The target is a PilZ domain-containing protein from unclassified Eubacteriales.

Target sequence: MSEEKNNVENELVLDSTISTVILHIFKPSGEELNLSNKLDIEIQSITKHGIEFRTFFCLKKKMSFCFELVLNDEYKIVLVAEIADIIEEQDDYIYKCRYLHLSSMEESRINEYLGRHMVRKEG

Starting nanobody, numbered sequentially: QVQLQESGGGLVQPGGSLRLSCAASGSTIDVDQPGWYRQAPGKQREPVAISRKTDRIRYAEPVKGRFTISRDNAQNKVYLQMNSLKPEDTAVYYCWLWRLLDIEESWGQGTQVTVSS

This is the structural model for those sequences.
């Protein structure tokens, strides 16, 4: 029996978190939540496949959301992700999310960002 | 049908104290995340204190050490003790409930807190 090889992908574990906001968020049923206030989140890591973020609020697997990601001072992109896994910590939750529906341009920009930061970190 | 009703607001001098109360009906708060938000004139509504459980509480930085959220699950009430009040604490304070089973929020009508000499 062969073990499936773990795919070691480029992962940028952030030295300091990126604060951003969830613009739209949907229940697992697909119904949009109408929140009075924006949900601020703290992104802990970014990969070409998804993000991990931290928040105090309790959310559920299969919820999807649109969020803003600032890749440098000049570029913002709006991405869609789905909550795939949840880690409960003493004070907060960590949500592991995968991107949904990346365009080729979005994918390219994320990969470029990851490549720049990994090279700089080594240098 | 969840209803939240705040009380305890008013006018107080800087350095004073107030205790806000929120009575909930139509839901039980012991399984949900109650909290308090505030909205100053011309500003967005912002979180003040949120209780995930009795001992899992998050406070906004400007109020840490001065404000204390608590709850009485038997009476289905949430409290906000506000000490060492400052003029910048002037706002309408809203009771808020994040209902975990339905993934829905509920709001009270708000109570005015004014800190002025």
């Amino acid at each position: 029996m062969s073990e499936e090889k773990n795919n070691v992908e480029n992962e940028l574990v952030l030295d300091s978190t990126i604060s951003t906001v969830i613009l739209h968020i949907f229940k697992p049923s697909g119904e949009e939540l109408n929140l009075s206030n924006k949900l601020d989140i703290e992104i802990q890591s970014i990969t070409k496949h998804g993000i991990e973020f931290r928040t105090f609020f309790c959310l559920k697997k299969k919820m999807s959301f649109c969020f803003e990601l600032v890749l440098n001072d000049e570029y913002k992109i709006v991405l869609v992700a789905e909550i795939a896994d949840i880690i409960e910590e003493q004070d907060d939750y960590i949500y592991k999310c995968r991107y949904l529906h990346l365009s080729s341009m979005e994918e390219s920009r994320i990969n470029e960002y990851l490549g720049r930061h990994m090279v700089r970190k080594e240098g | 049908q969840v209803q939240l009703q705040e009380s305890g607001g008013g006018l107080v001098q800087p350095g004073g104290s107030l205790r806000l109360s929120c009575a909930a009906s139509g839901s039980t708060i012991d399984v949900d995340q109650p909290g308090w938000y505030r909205q100053a004139p011309g500003k967005q509504r912002e979180p003040v204190a949120i209780s995930r459980k009795t001992d899992r509480i998050r406070y906004a930085e400007p109020v840490k050490g001065r404000f204390t959220i608590s709850r009485d699950n038997a009476q289905n009430k949430v409290y906000l003790q506000m000490n060492s009040l400052k003029p910048e604490d002037t706002a309408v304070y809203y009771c808020w409930l994040w209902r975990l089973l339905d993934i829905e929020e509920s709001w009270g009508q708000g109570t005015q807190v004014t800190v002025s000499s």

All structures and effects on binding described here were computed, not measured.

## Variant 1: Q33M

Gln33, in the nanobody's CDR1, only grazed target Phe56, Phe57 and Cys58. In the predictions, Q33M left affinity much higher, and this variant became the parent sequence. Met33 packed against all three residues, so a flexible, nonpolar side chain probably suited this hydrophobic patch better than an amide.

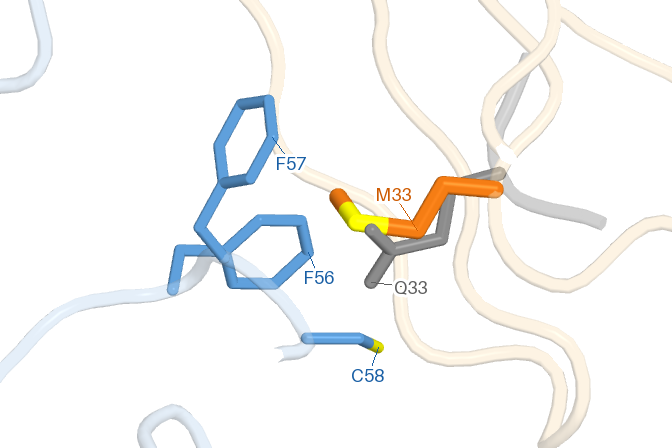
Q33M, with the old side chain in gray, the new one in orange, and target Phe56, Phe57 and Cys58 in blue. The close-ups each come from a single predicted structure, whose polar contacts are dashed; a bond that most other predictions lack is treated as absent in the text.

## Variant 2: I57L, R58Y, I103L

In CDR2, Ile57 brushed target Phe56, while Arg58 packed against it and formed a salt bridge with target Asp92. Ile103, in CDR3, touched target Lys27, Pro28, Leu33 and Met63. With these edits, predicted binding was poorer, and the parent stayed. Tyr58 kept Phe56 but lost the salt bridge, and Leu103 traded Pro28 and Leu33 for target Lys60. No edit could be singled out.

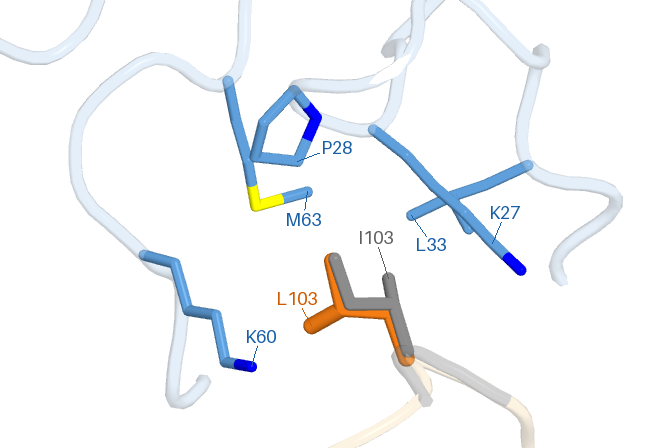
I103L with target Lys27, Pro28, Leu33, Lys60 and Met63.

## Variant 3: I57L

Here the only edit was at Ile57, with its faint contact to target Phe56. The variant was predicted to lose affinity and was dropped. Leu57 had no lasting contact, and distant CDR3 contacts with target Leu59 and Pro28 disappeared, so the cost may have been indirect.

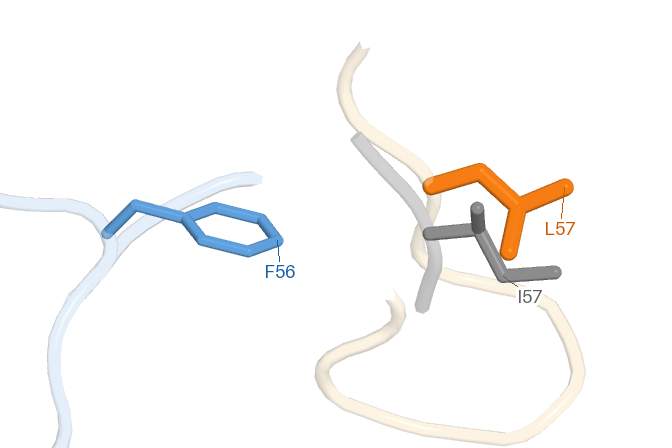
I57L beside target Phe56.

## Variant 4: M33Q, D55G, I103L

Met33 covered target Phe56, Phe57 and Cys58, Asp55 in CDR2 had no steady partner, and Ile103 lay against the target's Lys27–Met63 patch. With these edits in place, modelled binding was weaker than the parent's. Gln33 hydrogen-bonded to the target backbone but no longer packed on either phenylalanine, a likely cost given variant 1.

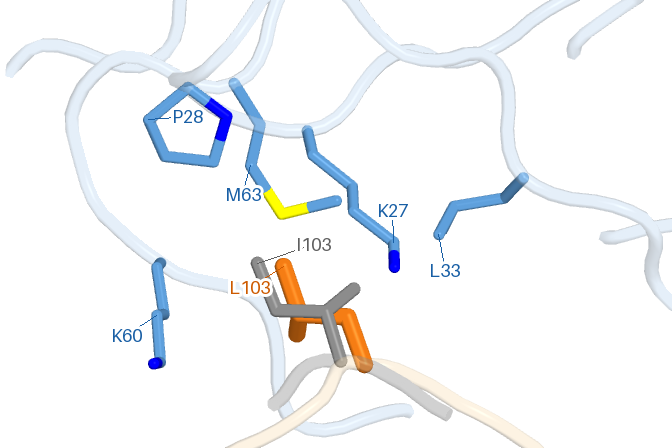
I103L among target Lys27, Pro28, Leu33, Lys60 and Met63.

## Variant 5: I57V, R58Y, L101Y

Ile57 and Arg58 faced target Phe56, Arg58 also paired with target Asp92, and Leu101 in CDR3 skimmed target Lys60. Next to the parent, this variant was predicted to bind far worse. Tyr101 gained a backbone hydrogen bond to Lys60, but neither Val57 nor Tyr58 held the target, suggesting that CDR2 had loosened.

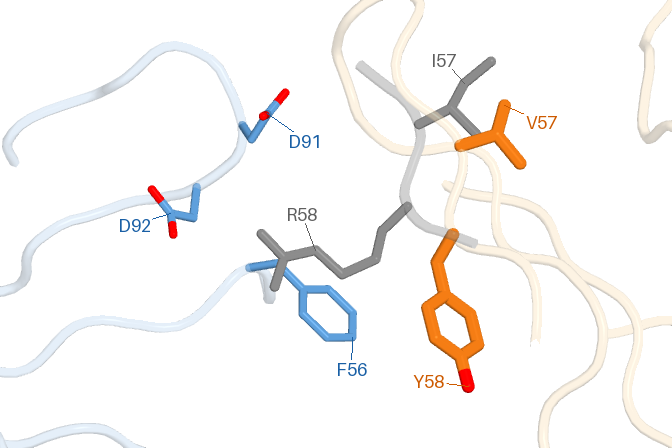
R58Y and I57V with target Phe56, Asp91 and Asp92.

## Variant 6: I57L, L100I, D102P

Besides Ile57, these edits replaced two CDR3 residues. Leu100 packed on target Cys58 and Leu59, and the backbones of Leu100 and Asp102 hydrogen-bonded to target Lys60 and Lys27, respectively. Together, the edits left predicted affinity much lower. Ile100 lost Leu59, and Pro102 lost Lys27. Proline restricts the backbone and lacks an amide hydrogen, so it may have disturbed the loop.

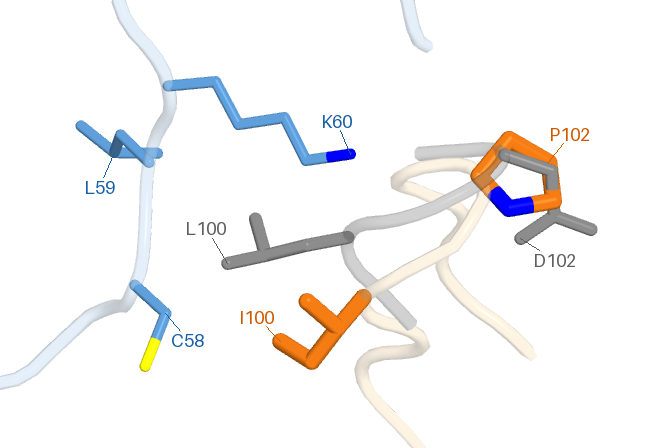
L100I and D102P with target Cys58, Leu59 and Lys60.

## Variant 7: R52K

Arg52, in CDR2, packed on target Phe56, Cys58 and Tyr93 and hydrogen-bonded to the backbone of target Gln90. With R52K, binding was expected to be far poorer. Lys52 kept the aromatic contacts but lost Cys58, and its hydrogen bond moved to target Asp91. Charge alone was evidently insufficient, and arginine's broad guanidinium group, with its several hydrogen-bond donors, probably mattered.

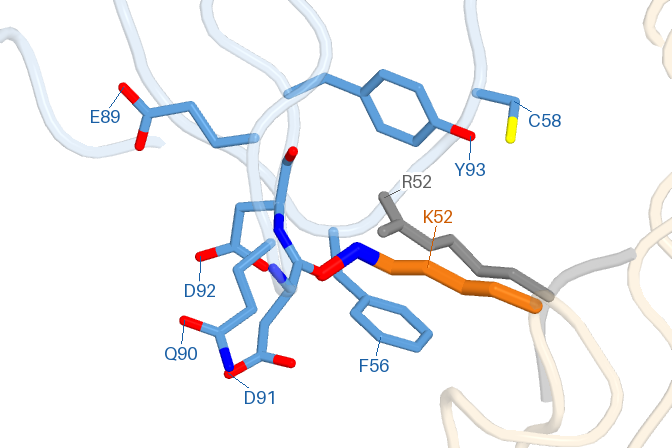
R52K with target Phe56, Cys58 and Glu89 through Tyr93.

## Variant 8: M33Q, R56K, I57L

Met33 sat on the target's Phe56–Cys58 patch, Arg56 in CDR2 touched target Phe56 and Gln90, and Ile57 grazed Phe56. The variant was predicted to lose a great deal of affinity. It could not be placed reliably on the target, leaving no contacts to interpret, though Gln33 and Leu57 had each been disfavored separately.

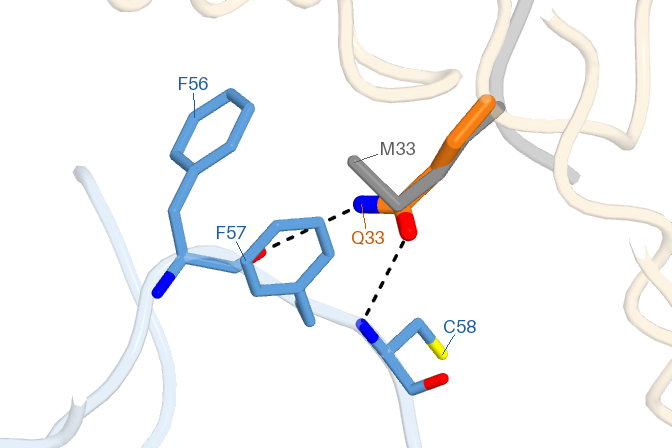
M33Q with target Phe56, Phe57 and Cys58.

## Variant 9: L100Y

Leu100 rested against target Cys58 and Leu59. With L100Y in place, computed binding was much weaker. Tyr100 touched Cys58 and target Lys60 but lost Leu59, and the binder's Ile103 slipped off target Lys27 and Pro28. The ring may have been too bulky for CDR3 to sit as before.

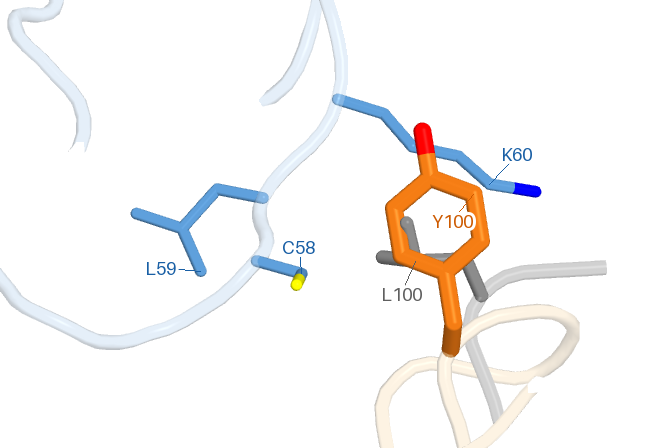
L100Y with target Cys58, Leu59 and Lys60.

## Variant 10: R52P, I103N, E105D

Arg52 reached from target Phe56 to Gln90, Ile103 met the Lys27–Met63 patch, and Glu105 in CDR3 packed on target Leu35 and hydrogen-bonded to target Ser36. Compared with the parent, the variant was predicted to bind far worse. No trustworthy binding position emerged, perhaps because three separate anchors had changed at once.

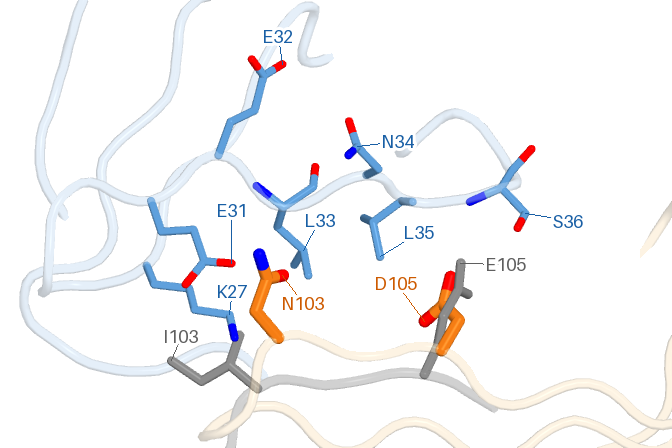
I103N and E105D, laid onto the parent's pose, with target Lys27 and Glu31 through Ser36.

## Variant 11: R52V, R56Q, E105I

Both arginines hydrogen-bonded to the backbone of target Gln90, as Glu105 did to target Ser36. These edits left modelled affinity lower. The nanobody shifted, with Val52 touching only target Phe56, Gln56 only target Asp91, and Ile105 only target Leu35. The lost hydrogen bonds had plausibly helped to position it.

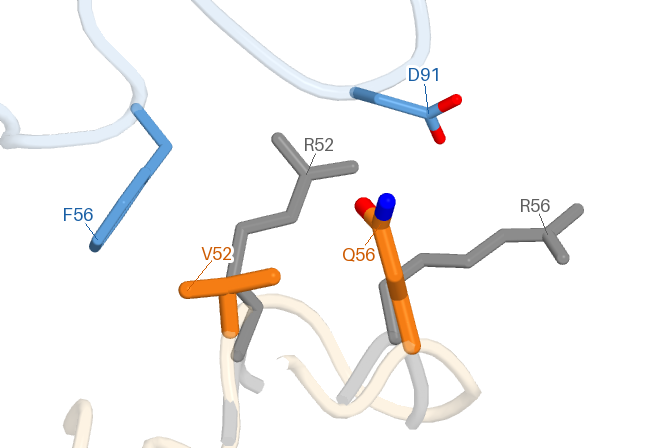
R52V and R56Q with target Phe56 and Asp91, the old binder laid onto the new pose.

## Variant 12: R52K, L100T, E105L

Arg52 and Leu100 both packed on target Cys58, while Glu105 held target Leu35 and Ser36. With these edits, binding was expected to be far poorer, and the modelled placement was too uncertain to read. R52K had been costly by itself, so the other two edits could not be judged.

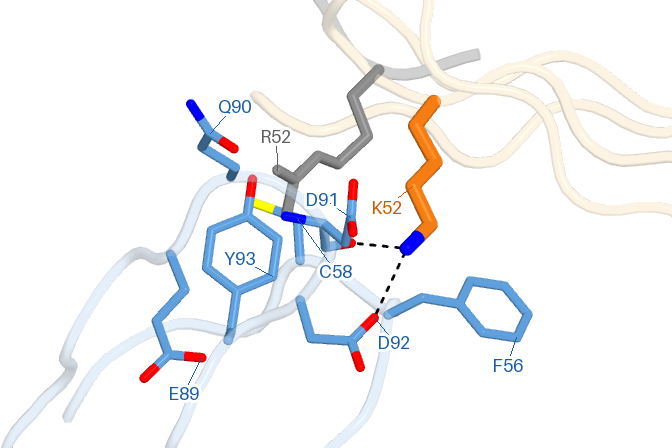
R52K near target Phe56, Cys58 and Glu89 through Tyr93.

## Variant 13: P34I, I57L, I103L

Pro34, in CDR1, had no steady target contact. Ile57 brushed target Phe56, and Ile103 touched target Lys27, Pro28, Leu33 and Met63. The variant was predicted to gain affinity and became the parent sequence. Leu103 packed on Lys27, Met63 and target Lys60, and Arg52 regained a salt bridge with target Glu88 that the starting design had made. Ile34 stayed off the target. Replacing proline might have helped the fold or loops settle, but P34I was never tested alone.

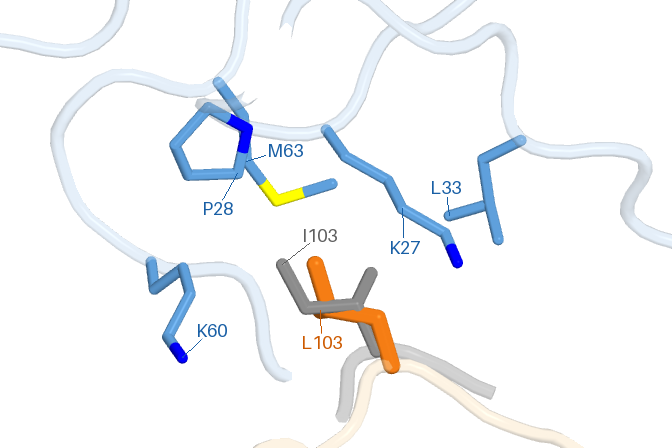
I103L against target Lys27, Pro28, Leu33, Lys60 and Met63.

## Variant 14: T28I, R56K, R58Y

Thr28, in CDR1, had no regular partner. Arg56 now formed a salt bridge with target Glu88, and Arg58 formed one with target Asp92 while packing on target Phe56. With these edits in place, predicted binding was stronger, and all three were carried forward.

Ile28 remained off the target, Lys56 packed on Glu88 and target Gln90, and Tyr58 stayed on Phe56. Arg52 gained hydrogen bonds to the backbone of target Glu89 and Asp92, which may have outweighed the lost salt bridges. R56K and R58Y had both appeared in losing variants, so context probably mattered.

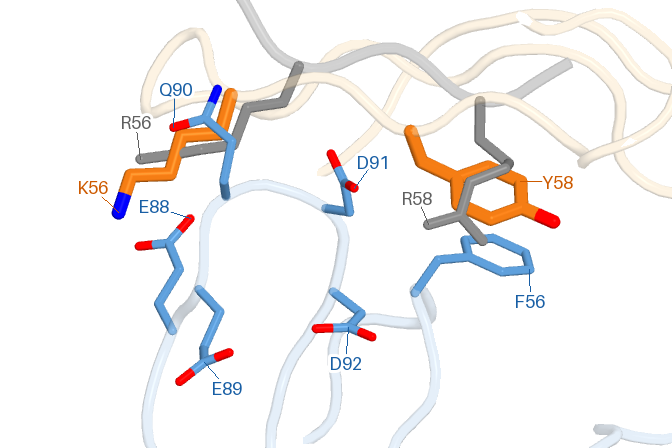
R56K and R58Y with target Phe56 and Glu88 through Asp92.

## Variant 15: L103S

Leu103 packed on target Lys27, Lys60 and Met63. Next to the new parent, the L103S variant was predicted to bind far worse. Ser103 reached only Lys27, and was probably too small and polar to cover the methionine and the lysines' hydrocarbon stems. Arg52 also lost its salt bridge with target Glu88.

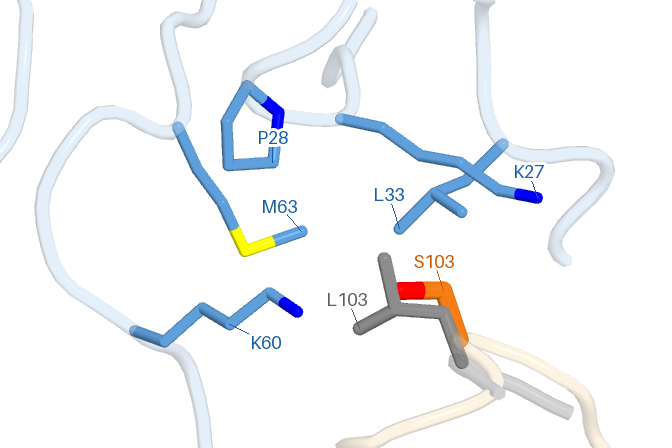
L103S with target Lys27, Pro28, Leu33, Lys60 and Met63.

## Variant 16: K56R, L57F, L103V

Lys56 lay on target Glu88 and Gln90, Leu57 skimmed Gln90 and target Asp91, and Leu103 spanned target Lys27, Lys60 and Met63. The edits left computed affinity much lower. Arg56 took over the Glu88 salt bridge from Arg52, and Phe57 added little. Like serine, the shorter Val103 missed Lys60 and Met63, a plausible contributor.

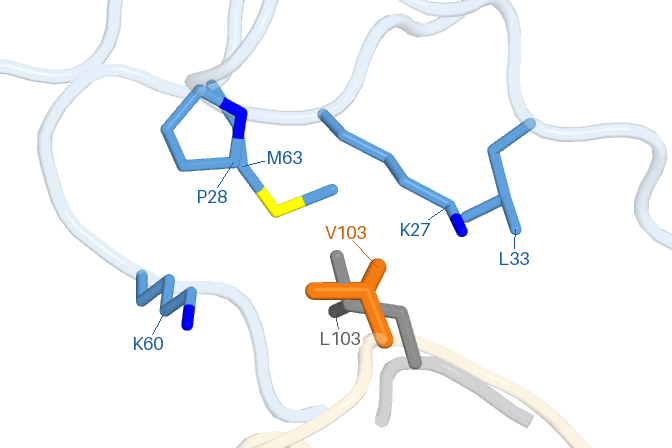
L103V with target Lys27, Pro28, Leu33, Lys60 and Met63.

## Variant 17: L101S

Leu101 made only glancing contact with target Lys60. With L101S, binding was expected to be comparable, and the parent was kept. Ser101 had no steady contact, suggesting that this side chain contributed little.

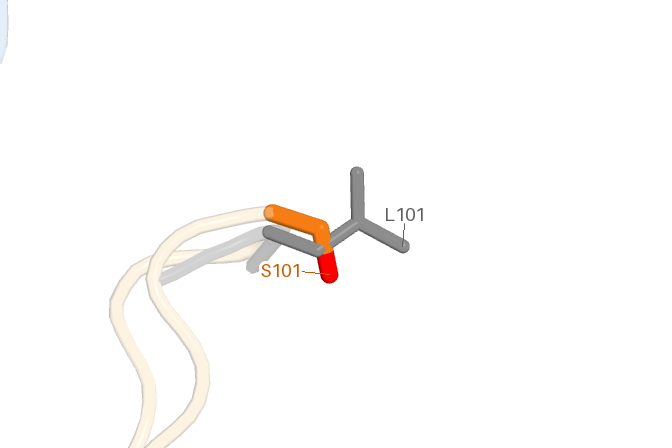
L101S, with no target residue near enough to draw.

## Variant 18: K56Y

Lys56 packed on target Glu88 and Gln90. The K56Y variant was predicted to keep roughly the parent's affinity and was not adopted. Tyr56 held both contacts and added target Glu89, so a positive charge seemed unnecessary here, despite the acidic neighbors.

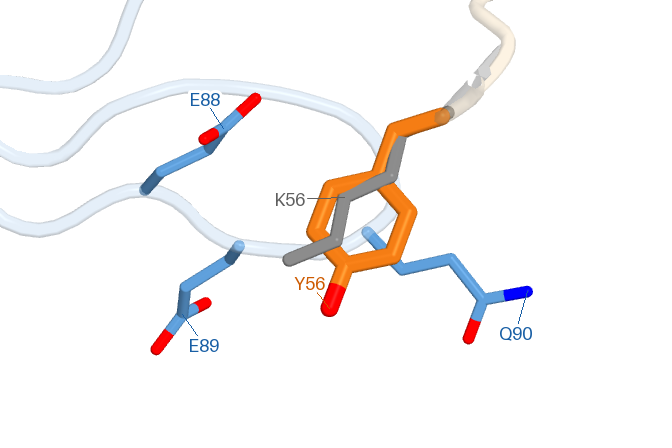
K56Y with target Glu88, Glu89 and Gln90.

## Variant 19: L100W

Leu100 packed on target Cys58, Leu59 and Lys60, with a backbone hydrogen bond to Lys60. With L100W in place, modelled binding was much weaker. Trp100 touched all three and hydrogen-bonded to the Leu59 backbone, but the Lys60 bond was gone, and Arg52 lost its bonds to target Glu88, Glu89 and Asp92. As with tyrosine, extra bulk may have unsettled the wider interface.

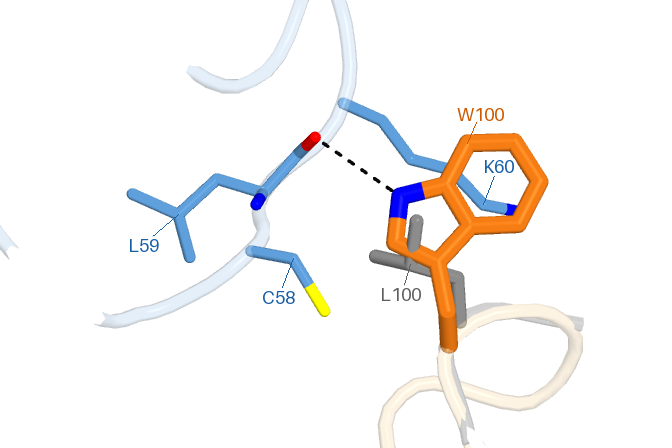
L100W with target Cys58, Leu59 and Lys60.

## The resulting design

The best design was variant 14, carrying T28I, Q33M, P34I, R56K, I57L, R58Y and I103L. Its interface was modelled with confidence, and its predicted binding was far better than that of the starting nanobody.

Final sequence: QVQLQESGGGLVQPGGSLRLSCAASGSIIDVDMIGWYRQAPGKQREPVAISRKTDKLYYAEPVKGRFTISRDNAQNKVYLQMNSLKPEDTAVYYCWLWRLLDLEESWGQGTQVTVSS

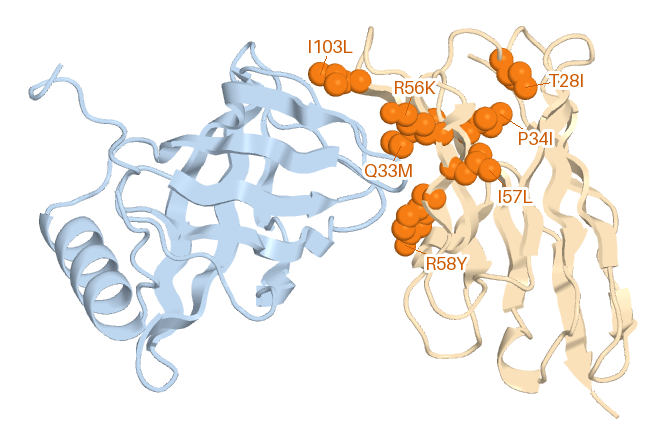
The final complex, with the target in pale blue, the binder in pale orange, and side chains that differ from the start as orange spheres.

## What the target wants

The predictions favored nonpolar cover over target Phe56 to Leu59, supplied by the binder's Met33, Ile50, Tyr58, Trp96, Trp98 and Leu100. Methionine beat glutamine at binder position 33, and leucine beat both aromatic rings tried at 100. Position 103 favored a hydrophobic side chain long enough to reach target Met63.

At the edges, the predictions favored Arg52 for gripping the target's acidic Glu88–Asp92 stretch. The binder's Glu105 and Trp107 hydrogen-bonded to target Ser36, although neither was tested alone. Binder position 56 tolerated tyrosine, and 101 tolerated serine.

The edits to avoid, by these predictions, were replacing Arg52 even with lysine, enlarging Leu100, shrinking Leu103 and returning Met33 to glutamine.